Editing a minibinder against a cyanobacterial DUF1499 protein

The target is a DUF1499 domain-containing protein from Cyanobacteriota.

Target sequence: MAKAVPLPPLPSQGLHLASLLHFSGSRPDNLGVTSGELAPCPSSPNCVSSQSSDLEHKTAPLPIQESPNQAIQRLQEILEAQDNAEIITAEPDYLYAEFTSNIMGFVDDVEFWADTDENVIQVRSASRLGESDLGVNRQRVESIRAKFAPELS

Starting binder: QREDELIIAIARFLFYLYDEYGEDKREEMEEQFRRMADFFSEEDLEEFGMTEDQFERFLDRVFRYFMRNPRRAGDNAEELRRYFQREYRRARR

A model of the two together, with the target as the first chain:
């Protein structure tokens, strides 16, 4: 049976429509850092990772020009300014947030890890559902990268 | 922008449906996609500058384009986005 028709999103609050919960999927169980690595991307193109080597999934890590903890705190502030982001886990060297799309309520999971061995912030941004995200995960990482960069240009 | 949000939502829904149904269940996929119009009230569609009839025709055109080659659509997200944008603007006339 079809589910109830979704309500329009509330523009000023960015609230997710309750009837779109079927598109939110389930929070994955492979979050976090294991043996110095964020989870690999699946074969689907709706994932980018700074630790992937293939062109479809790879993205650049974020540079660190401060202490790892300060870098993570700055990222936390960037995410807190965004209406569609909800921080789920915040640790001195690790940050995990859910991003929810406005119309259909698709959820993407975004992780940042301060990798002190490589002196970078490793990043993974991945959709829960579907095959393609029309580049949303890559665009998100690039947008955050721009806000994370100092005002150099 | 509301236009880009709608286009991305439609495309992600198509990819979601294709992943769930696949080529073996194309008729079921089409049925579910066509029900997308039920998600939008008349007021919602006014925001996008469309009547219900215009929206249904827009959905039909983008569905047919996607189903010509769903693998190519996944590999060429920017081409897909541009096609959907063109059809969106065409539907509003």
């Amino acid at each position: 049976m079809a589910k109830a028709v979704p309500l329009p999103p509330l523009p000023s609050q960015g609230l997710h429509l309750a009837s779109l919960l079927h598109f939110s999927g389930s929070r994955p169980d492979n979050l976090g850092v294991t043996s110095g690595e964020l989870a690999p991307c699946p074969s689907s193109p709706n994932c980018v990772s700074s630790q992937s080597s293939d062109l479809e999934h790879k993205t650049a890590p974020l540079p660190i020009q401060e202490s790892p903890n300060q870098a993570i705190q700055r990222l936390q502030e960037i995410l807190e300014a965004q209406d569609n982001a909800e921080i789920i886990t915040a640790e001195p060297d690790y940050l995990y947030a859910e991003f929810t799309s406005n119309i259909m309520g698709f959820v993407d999971d975004v992780e940042f890890w301060a990798d002190t061995d490589e002196n970078v912030i490793q990043v993974r941004s991945a959709s829960r559902l579907g095959e393609s995200d029309l580049g949303v995960n890559r665009q998100r990482v690039e947008s955050i990268r721009a806000k994370f960069a100092p005002e150099l240009s | 922008q509301r236009e880009d949000e709608l286009i991305i939502a439609i495309a992600r829904f198509l990819f979601y449906l294709y992943d769930e149904y696949g080529e073996d269940k194309r008729e079921e996929m089409e049925e579910q996609f066509r029900r997308m119009a039920d998600f939008f009230s008349e007021e919602d569609l006014e925001e996008f500058g469309m009547t219900e009839d215009q929206f249904e025709r827009f959905l039909d055109r983008v569905f047919r384009y996607f189903m010509r080659n769903p693998r190519r659509a996944g590999d060429n997200a920017e081409e897909l986005r541009r096609y959907f944008q063109r059809e969106y603007r065409r539907a509003r006339r």

All structures and effects on binding described here are computed predictions, not measurements.

The first design changes Phe39 to Lys in the binder's second helix, where the phenylalanine has no steady contact with the target. The edit is predicted to improve binding, and this becomes the running best. Lys39 only grazes the target's Leu20, but the binder shifts and its Phe48 settles against the target's Ile103. The gain may come from that repositioning more than from the lysine's own contact.

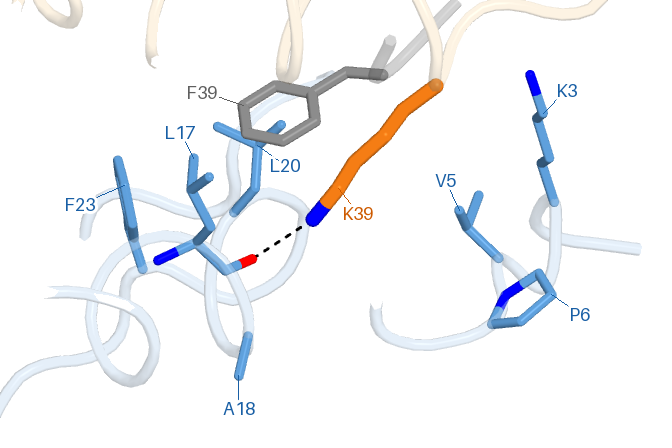
Phe39 to Lys near the target's Leu17, Leu20 and Phe23, with the old side chain in gray, the new one in orange and target residues in blue. Each close-up shows one of several predicted models, with close polar atoms joined by dashes; only those that persist from model to model count as bonds in the text.

Next come Ala9 to Lys, Phe15 to Ser and Asp44 to Thr. In the first helix, Ala9 rests on the target's Ile103 and Met104, and Phe15 on its Ser132 and Leu134; Asp44 has no lasting contact. The design is far inferior by the score and is dropped. The model cannot place this binder with confidence, so there are no new contacts to read. Crowding a greasy site with lysine and removing an aromatic ring are both plausible causes.

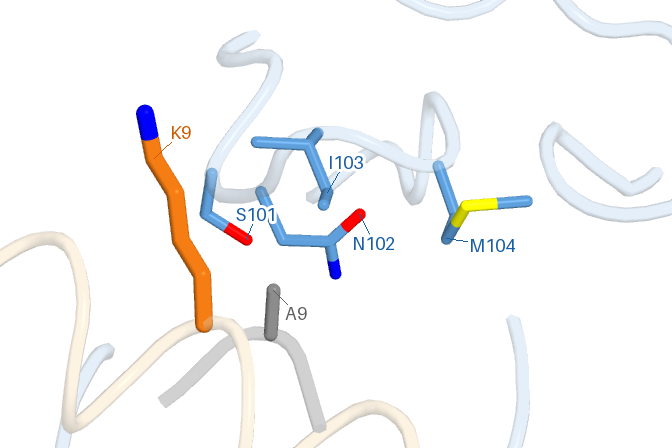
Ala9 to Lys beside the target's Asn102, Ile103 and Met104.

Ala11 to Gly removes a first-helix methyl group that lies against the target's Leu134. This is expected to enhance affinity, and the running best takes on the glycine. Gly11 hardly touches Leu134, and the binder shifts again. Glycine usually costs a helix some stability, so perhaps the extra room allows a better overall fit.

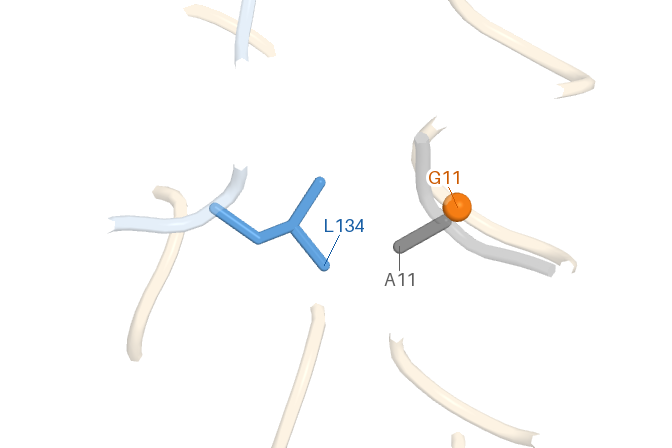
Ala11 to Gly next to the target's Leu134.

The following design pairs Gln32 to Trp, in the second helix, with Arg81 to Tyr, in the last. The old residues just brush the target's Val5 and Leu134, respectively. The pair is predicted to impair binding and is set aside. Trp32 spreads over the target's Leu7, Pro8, Pro9 and Leu10, while Tyr81 stays at the edge of Leu134. The contacts don't explain the loss, but added packing on the target's N-terminal stretch is evidently no guarantee of a gain.

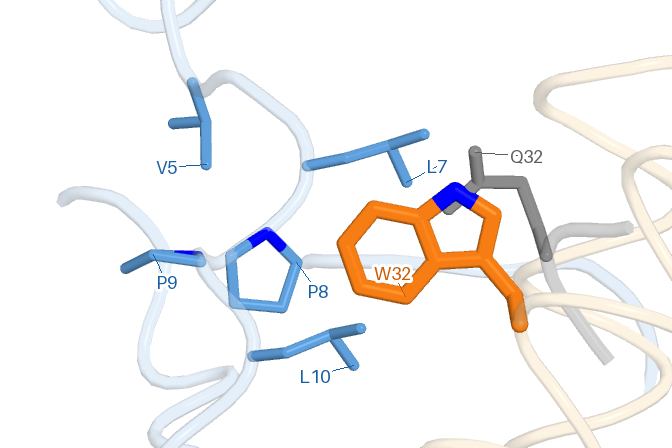
Gln32 to Trp with the target's Val5 and Leu7 through Leu10.

Arg12 to Gln alters the middle of the binder's first helix. The arginine lies against the target's Phe106 and Asp133, forms a salt bridge with Asp108 and hydrogen-bonds to Ser127. The edit is expected to reduce affinity sharply, so Arg12 stays. Glutamine keeps the packing but loses the salt bridge and the hydrogen bond. Since nothing else is edited, this is good evidence that the site favors arginine's long reach and charged, hydrogen-bonding tip.

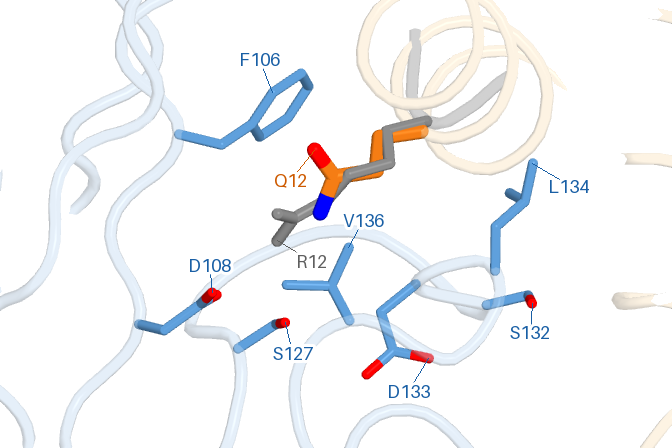
Arg12 to Gln among the target's Phe106, Asp108, Ser127 and Asp133.

In the third helix, Glu43 to Tyr and Glu47 to Val replace two acids that touch the target's His16, with Glu43 also hydrogen-bonding to it. The result is inferior by the score, and neither edit is kept. Tyr43 now meets the target's Leu20, and Val47 its Leu17. These hydrophobic contacts may not repay the lost polar pairing with the histidine.

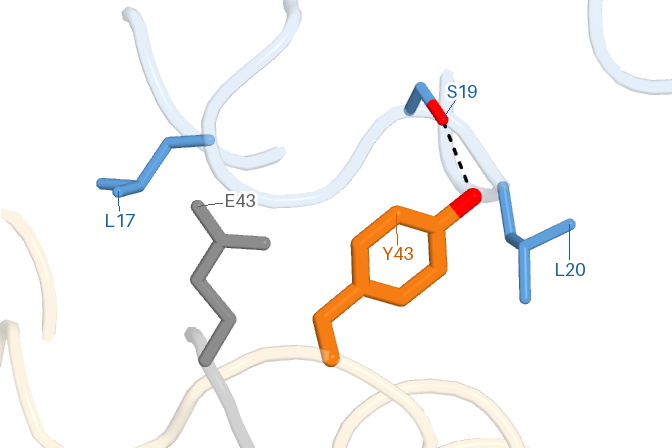
Glu43 to Tyr near the target's Leu17, Ser19 and Leu20, with the old binder laid onto the new pose.

Another design combines Ile8 to Leu, Arg35 to Met and Phe40 to Asp. Ile8 sits on the target's Val136, Arg35 skims its Leu7, and Phe40, in a binder loop, covers its Ile103. Predicted binding is greatly impaired, and the running best stands. The binder moves, with Leu8 touching both Leu134 and Val136, Met35 making a backbone hydrogen bond to the target's Leu15, and Asp40 lying by His16. Replacing a ring on a hydrophobic patch with a charge is the likeliest cause, though it is not tested alone.

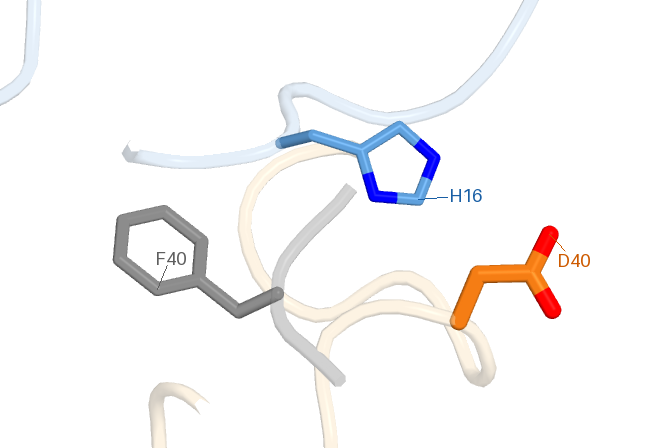
Phe40 to Asp near the target's His16, with the old binder laid onto the new pose.

Ser41 to Thr, Gly74 to Arg and Glu87 to Ala change a loop, the fifth helix and the last helix, all at positions with no steady hold on the target. Together they are expected to enhance affinity, and all three enter the running best. Arg74 forms a salt bridge with the target's Glu131, hydrogen-bonds to the backbone of Ser43 and leans on Pro45. The binder's Leu80 also gains contact with Leu134. Thr41 and Ala87 stay clear of the target, so the arginine probably contributes most, although the edits are not separated.

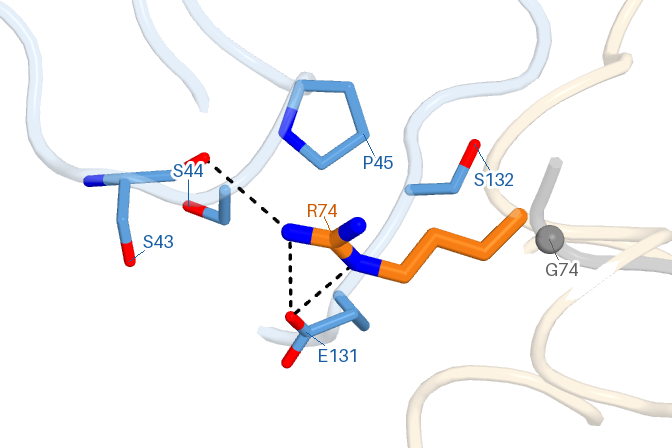
Gly74 to Arg with the target's Ser43, Pro45 and Glu131.

Lys39 to Gln revisits a binder residue that by now rests against the target's Leu20. Predicted binding is about the same, and the lysine remains. Gln39 makes no steady contact, which suggests that neither the Leu20 contact nor the positive charge matters much here.

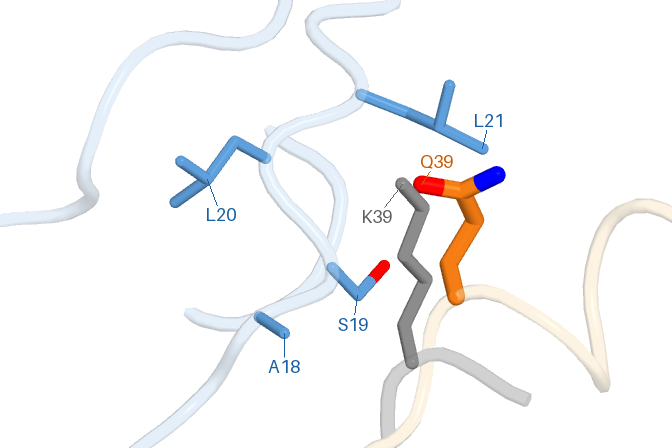
Lys39 to Gln beside the target's Ala18 through Leu21.

The next design makes the edits Arg12 to Lys and Glu47 to Pro. Arg12 still engages the target's Phe106, Asp108, Ser127 and Asp133, whereas Glu47 has drifted out of contact. This is expected to reduce affinity and is not carried forward. Lys12 preserves the packing and the Asp108 salt bridge but misses Ser127, while the binder's Phe84 picks up Leu134. Charge alone may be insufficient at position 12, though Pro47, which stays off the target, could also disturb its helix.

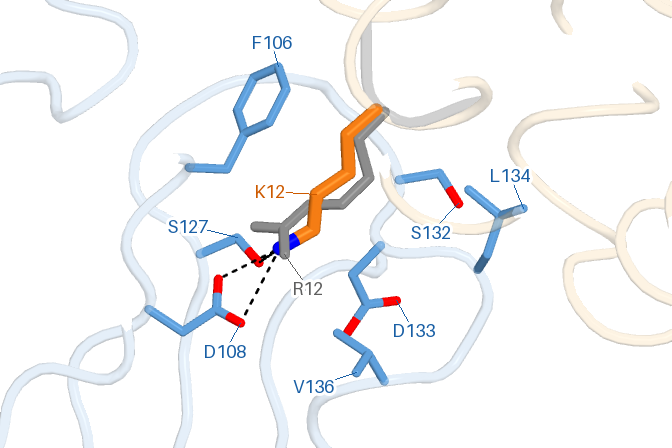
Arg12 to Lys among the target's Phe106, Asp108, Ser127 and Asp133.

Glu47 to Gln removes the charge from that same uncontacted third-helix position. The design is level by the score, leaving the running best unchanged. Gln47 grazes the target's Leu15, and the binder's Asp44 gains a hydrogen bond to His16. These peripheral contacts appear to count for little.

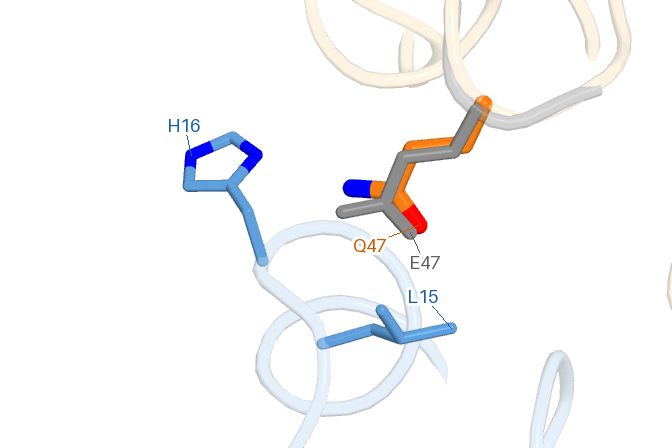
Glu47 to Gln near the target's Leu15 and His16.

Arg12 to Tyr comes with Arg35 to Trp and Asp44 to Asn. Arg12 holds its site around the target's Asp108, Arg35 is now free of the target, and Asp44 touches the target's Leu17. A large drop in affinity is predicted, and the edits are discarded. Tyr12 hydrogen-bonds to both Asp108 and Ser127 and packs as far as Val136, but it cannot form a salt bridge. Trp35 and Asn44 make no steady contact, and the binder's Ala9 loses Met104. Neutral hydrogen bonds seem a poor substitute for the charged pair, although the other edits may share the blame.

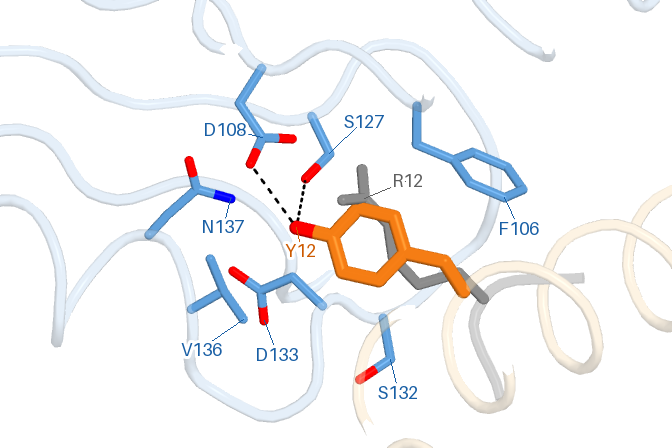
Arg12 to Tyr with the target's Phe106, Asp108, Ser127, Asp133 and Val136.

Asp19 to Gln, Glu28 to Phe and Leu80 to Tyr follow. Asp19, in the first helix, sits near the like charge of the target's Glu131; Glu28 has no stable partner, and Leu80 lies on Leu134. Affinity is expected to change little, so the running best holds. Gln19 touches Glu131 and hydrogen-bonds to the backbone of Gly130, and the binder's Phe15 and Tyr18 gain contacts with Glu131. Phe28 and Tyr80 stay off the target. Relief of the repulsion may be offset by the lost Leu134 contact.

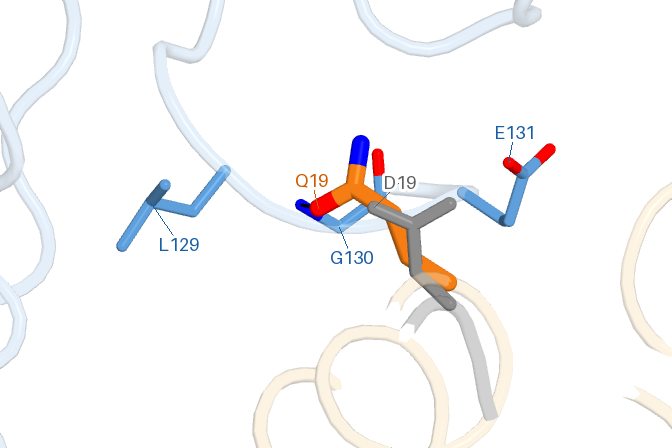
Asp19 to Gln beside the target's Leu129, Gly130 and Glu131.

Arg81 to Val shortens a last-helix side chain that now lies against the target's Leu134 and hydrogen-bonds to its backbone. The score shows no real difference, and the edit is not adopted. Val81 and Leu80 are both out of contact with Leu134, but the binder's Ile8 moves onto it from Val136, and Phe15 makes a backbone hydrogen bond to Glu131. The first helix may be compensating.

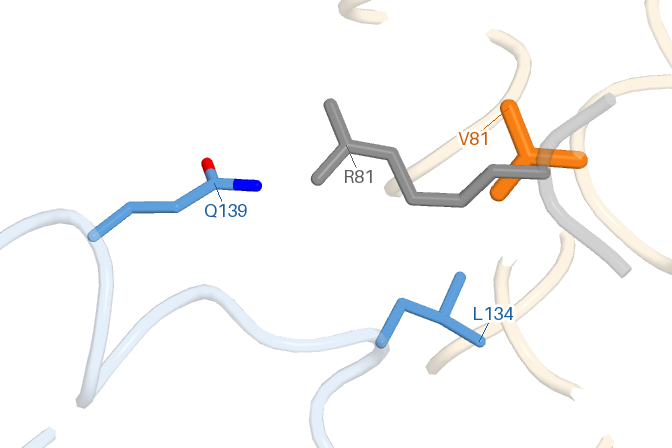
Arg81 to Val near the target's Leu134 and Gln139.

Then come Arg12 to Val, Glu28 to Lys and Arg81 to Tyr. Arg12 bonds to the target's Asp108 and Ser127, Arg81 bonds to Leu134, and Glu28 has no steady contact. The combination is far inferior by the score and is dropped. Val12 retains only the packing on Phe106 and Asp133, and neither Lys28 nor Tyr81 engages the target. The binder shifts, gaining contacts with the target's Leu17 and Leu20 while its Phe15, Ala77 and Leu80 all leave Leu134. Losing the arginine's polar bonds could account for much of this, as with glutamine.

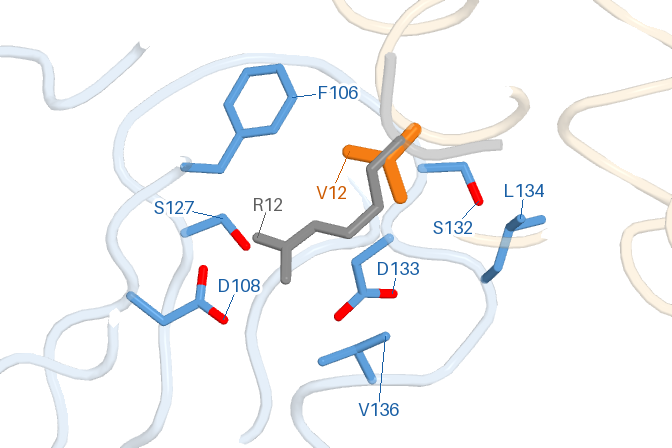
Arg12 to Val among the target's Phe106, Asp108, Ser127 and Asp133.

Asp19 to Ser and Tyr21 to Ile both fall in the first helix. Asp19 faces the target's acidic Glu131, while Tyr21 touches its Ala4 and hydrogen-bonds to the backbone of Val5. The pair is predicted to improve binding and becomes the running best. Ser19 fits against Gly130, the binder's Tyr18 meets Glu131, and Ile21 lets go of the target. Removing the repulsion may help, but the Gln19 design also does that with no net gain, so serine's small size or the accompanying edits could make the difference.

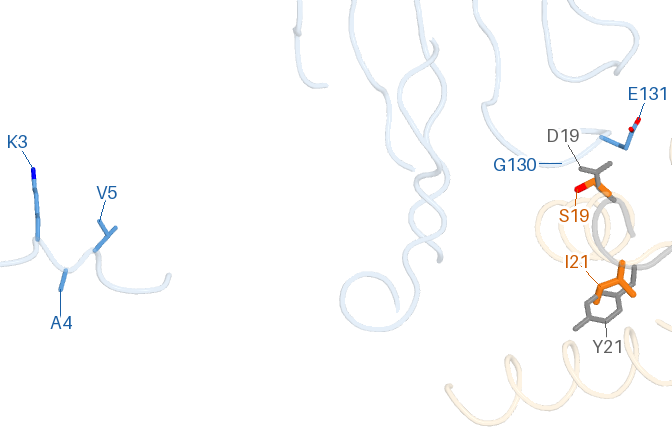
Asp19 to Ser and Tyr21 to Ile, with the target's Ala4, Val5, Gly130 and Glu131.

That design is the best overall, far superior to the start by the score and with a confidently predicted interface. It carries Gly11, Ser19, Ile21, Lys39, Thr41, Arg74 and Ala87.

Final binder: QREDELIIAIGRFLFYLYSEIGEDKREEMEEQFRRMADKFTEEDLEEFGMTEDQFERFLDRVFRYFMRNPRRARDNAEELRRYFQRAYRRARR

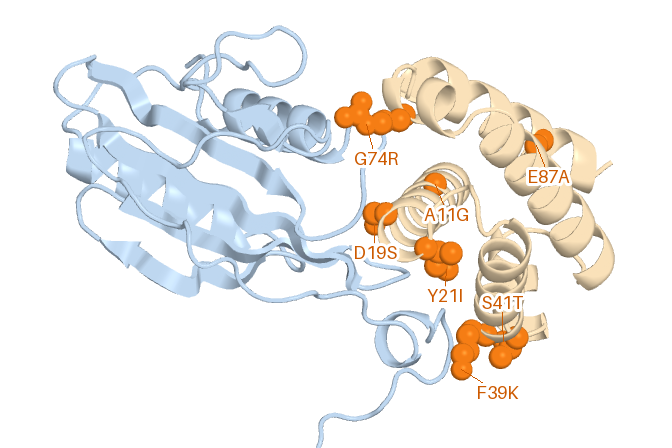
The final complex, with the target in pale blue, the binder in pale orange and side chains that differ from the start as orange spheres.

Above all, the predictions favor arginine at binder position 12, where it both pairs with the target's Asp108 and hydrogen-bonds to Ser127. Every design that replaces it fares worse. Hydrophobic residues carry the surrounding interface: a small Ala9 on the target's Ile103 and Met104, aromatic Phe13 and Tyr16 on its Phe23, and Met36, Phe40 and Phe48 around the same Ile103 and Met104 patch. The target's Leu134 is covered by the binder's Phe15, Ala77 and Leu80, with glycine preferred to alanine at nearby position 11.

Around the target's Glu131, the favored designs have arginine at binder position 74 and a small neutral residue at 19, though each arrives with other edits. The predictions argue against charges at positions 9 and 40 and against losing the ring at 15, again from combined edits. Extra contacts with the target's N-terminal stretch bring no dependable benefit and are a poor trade for any of these central interactions.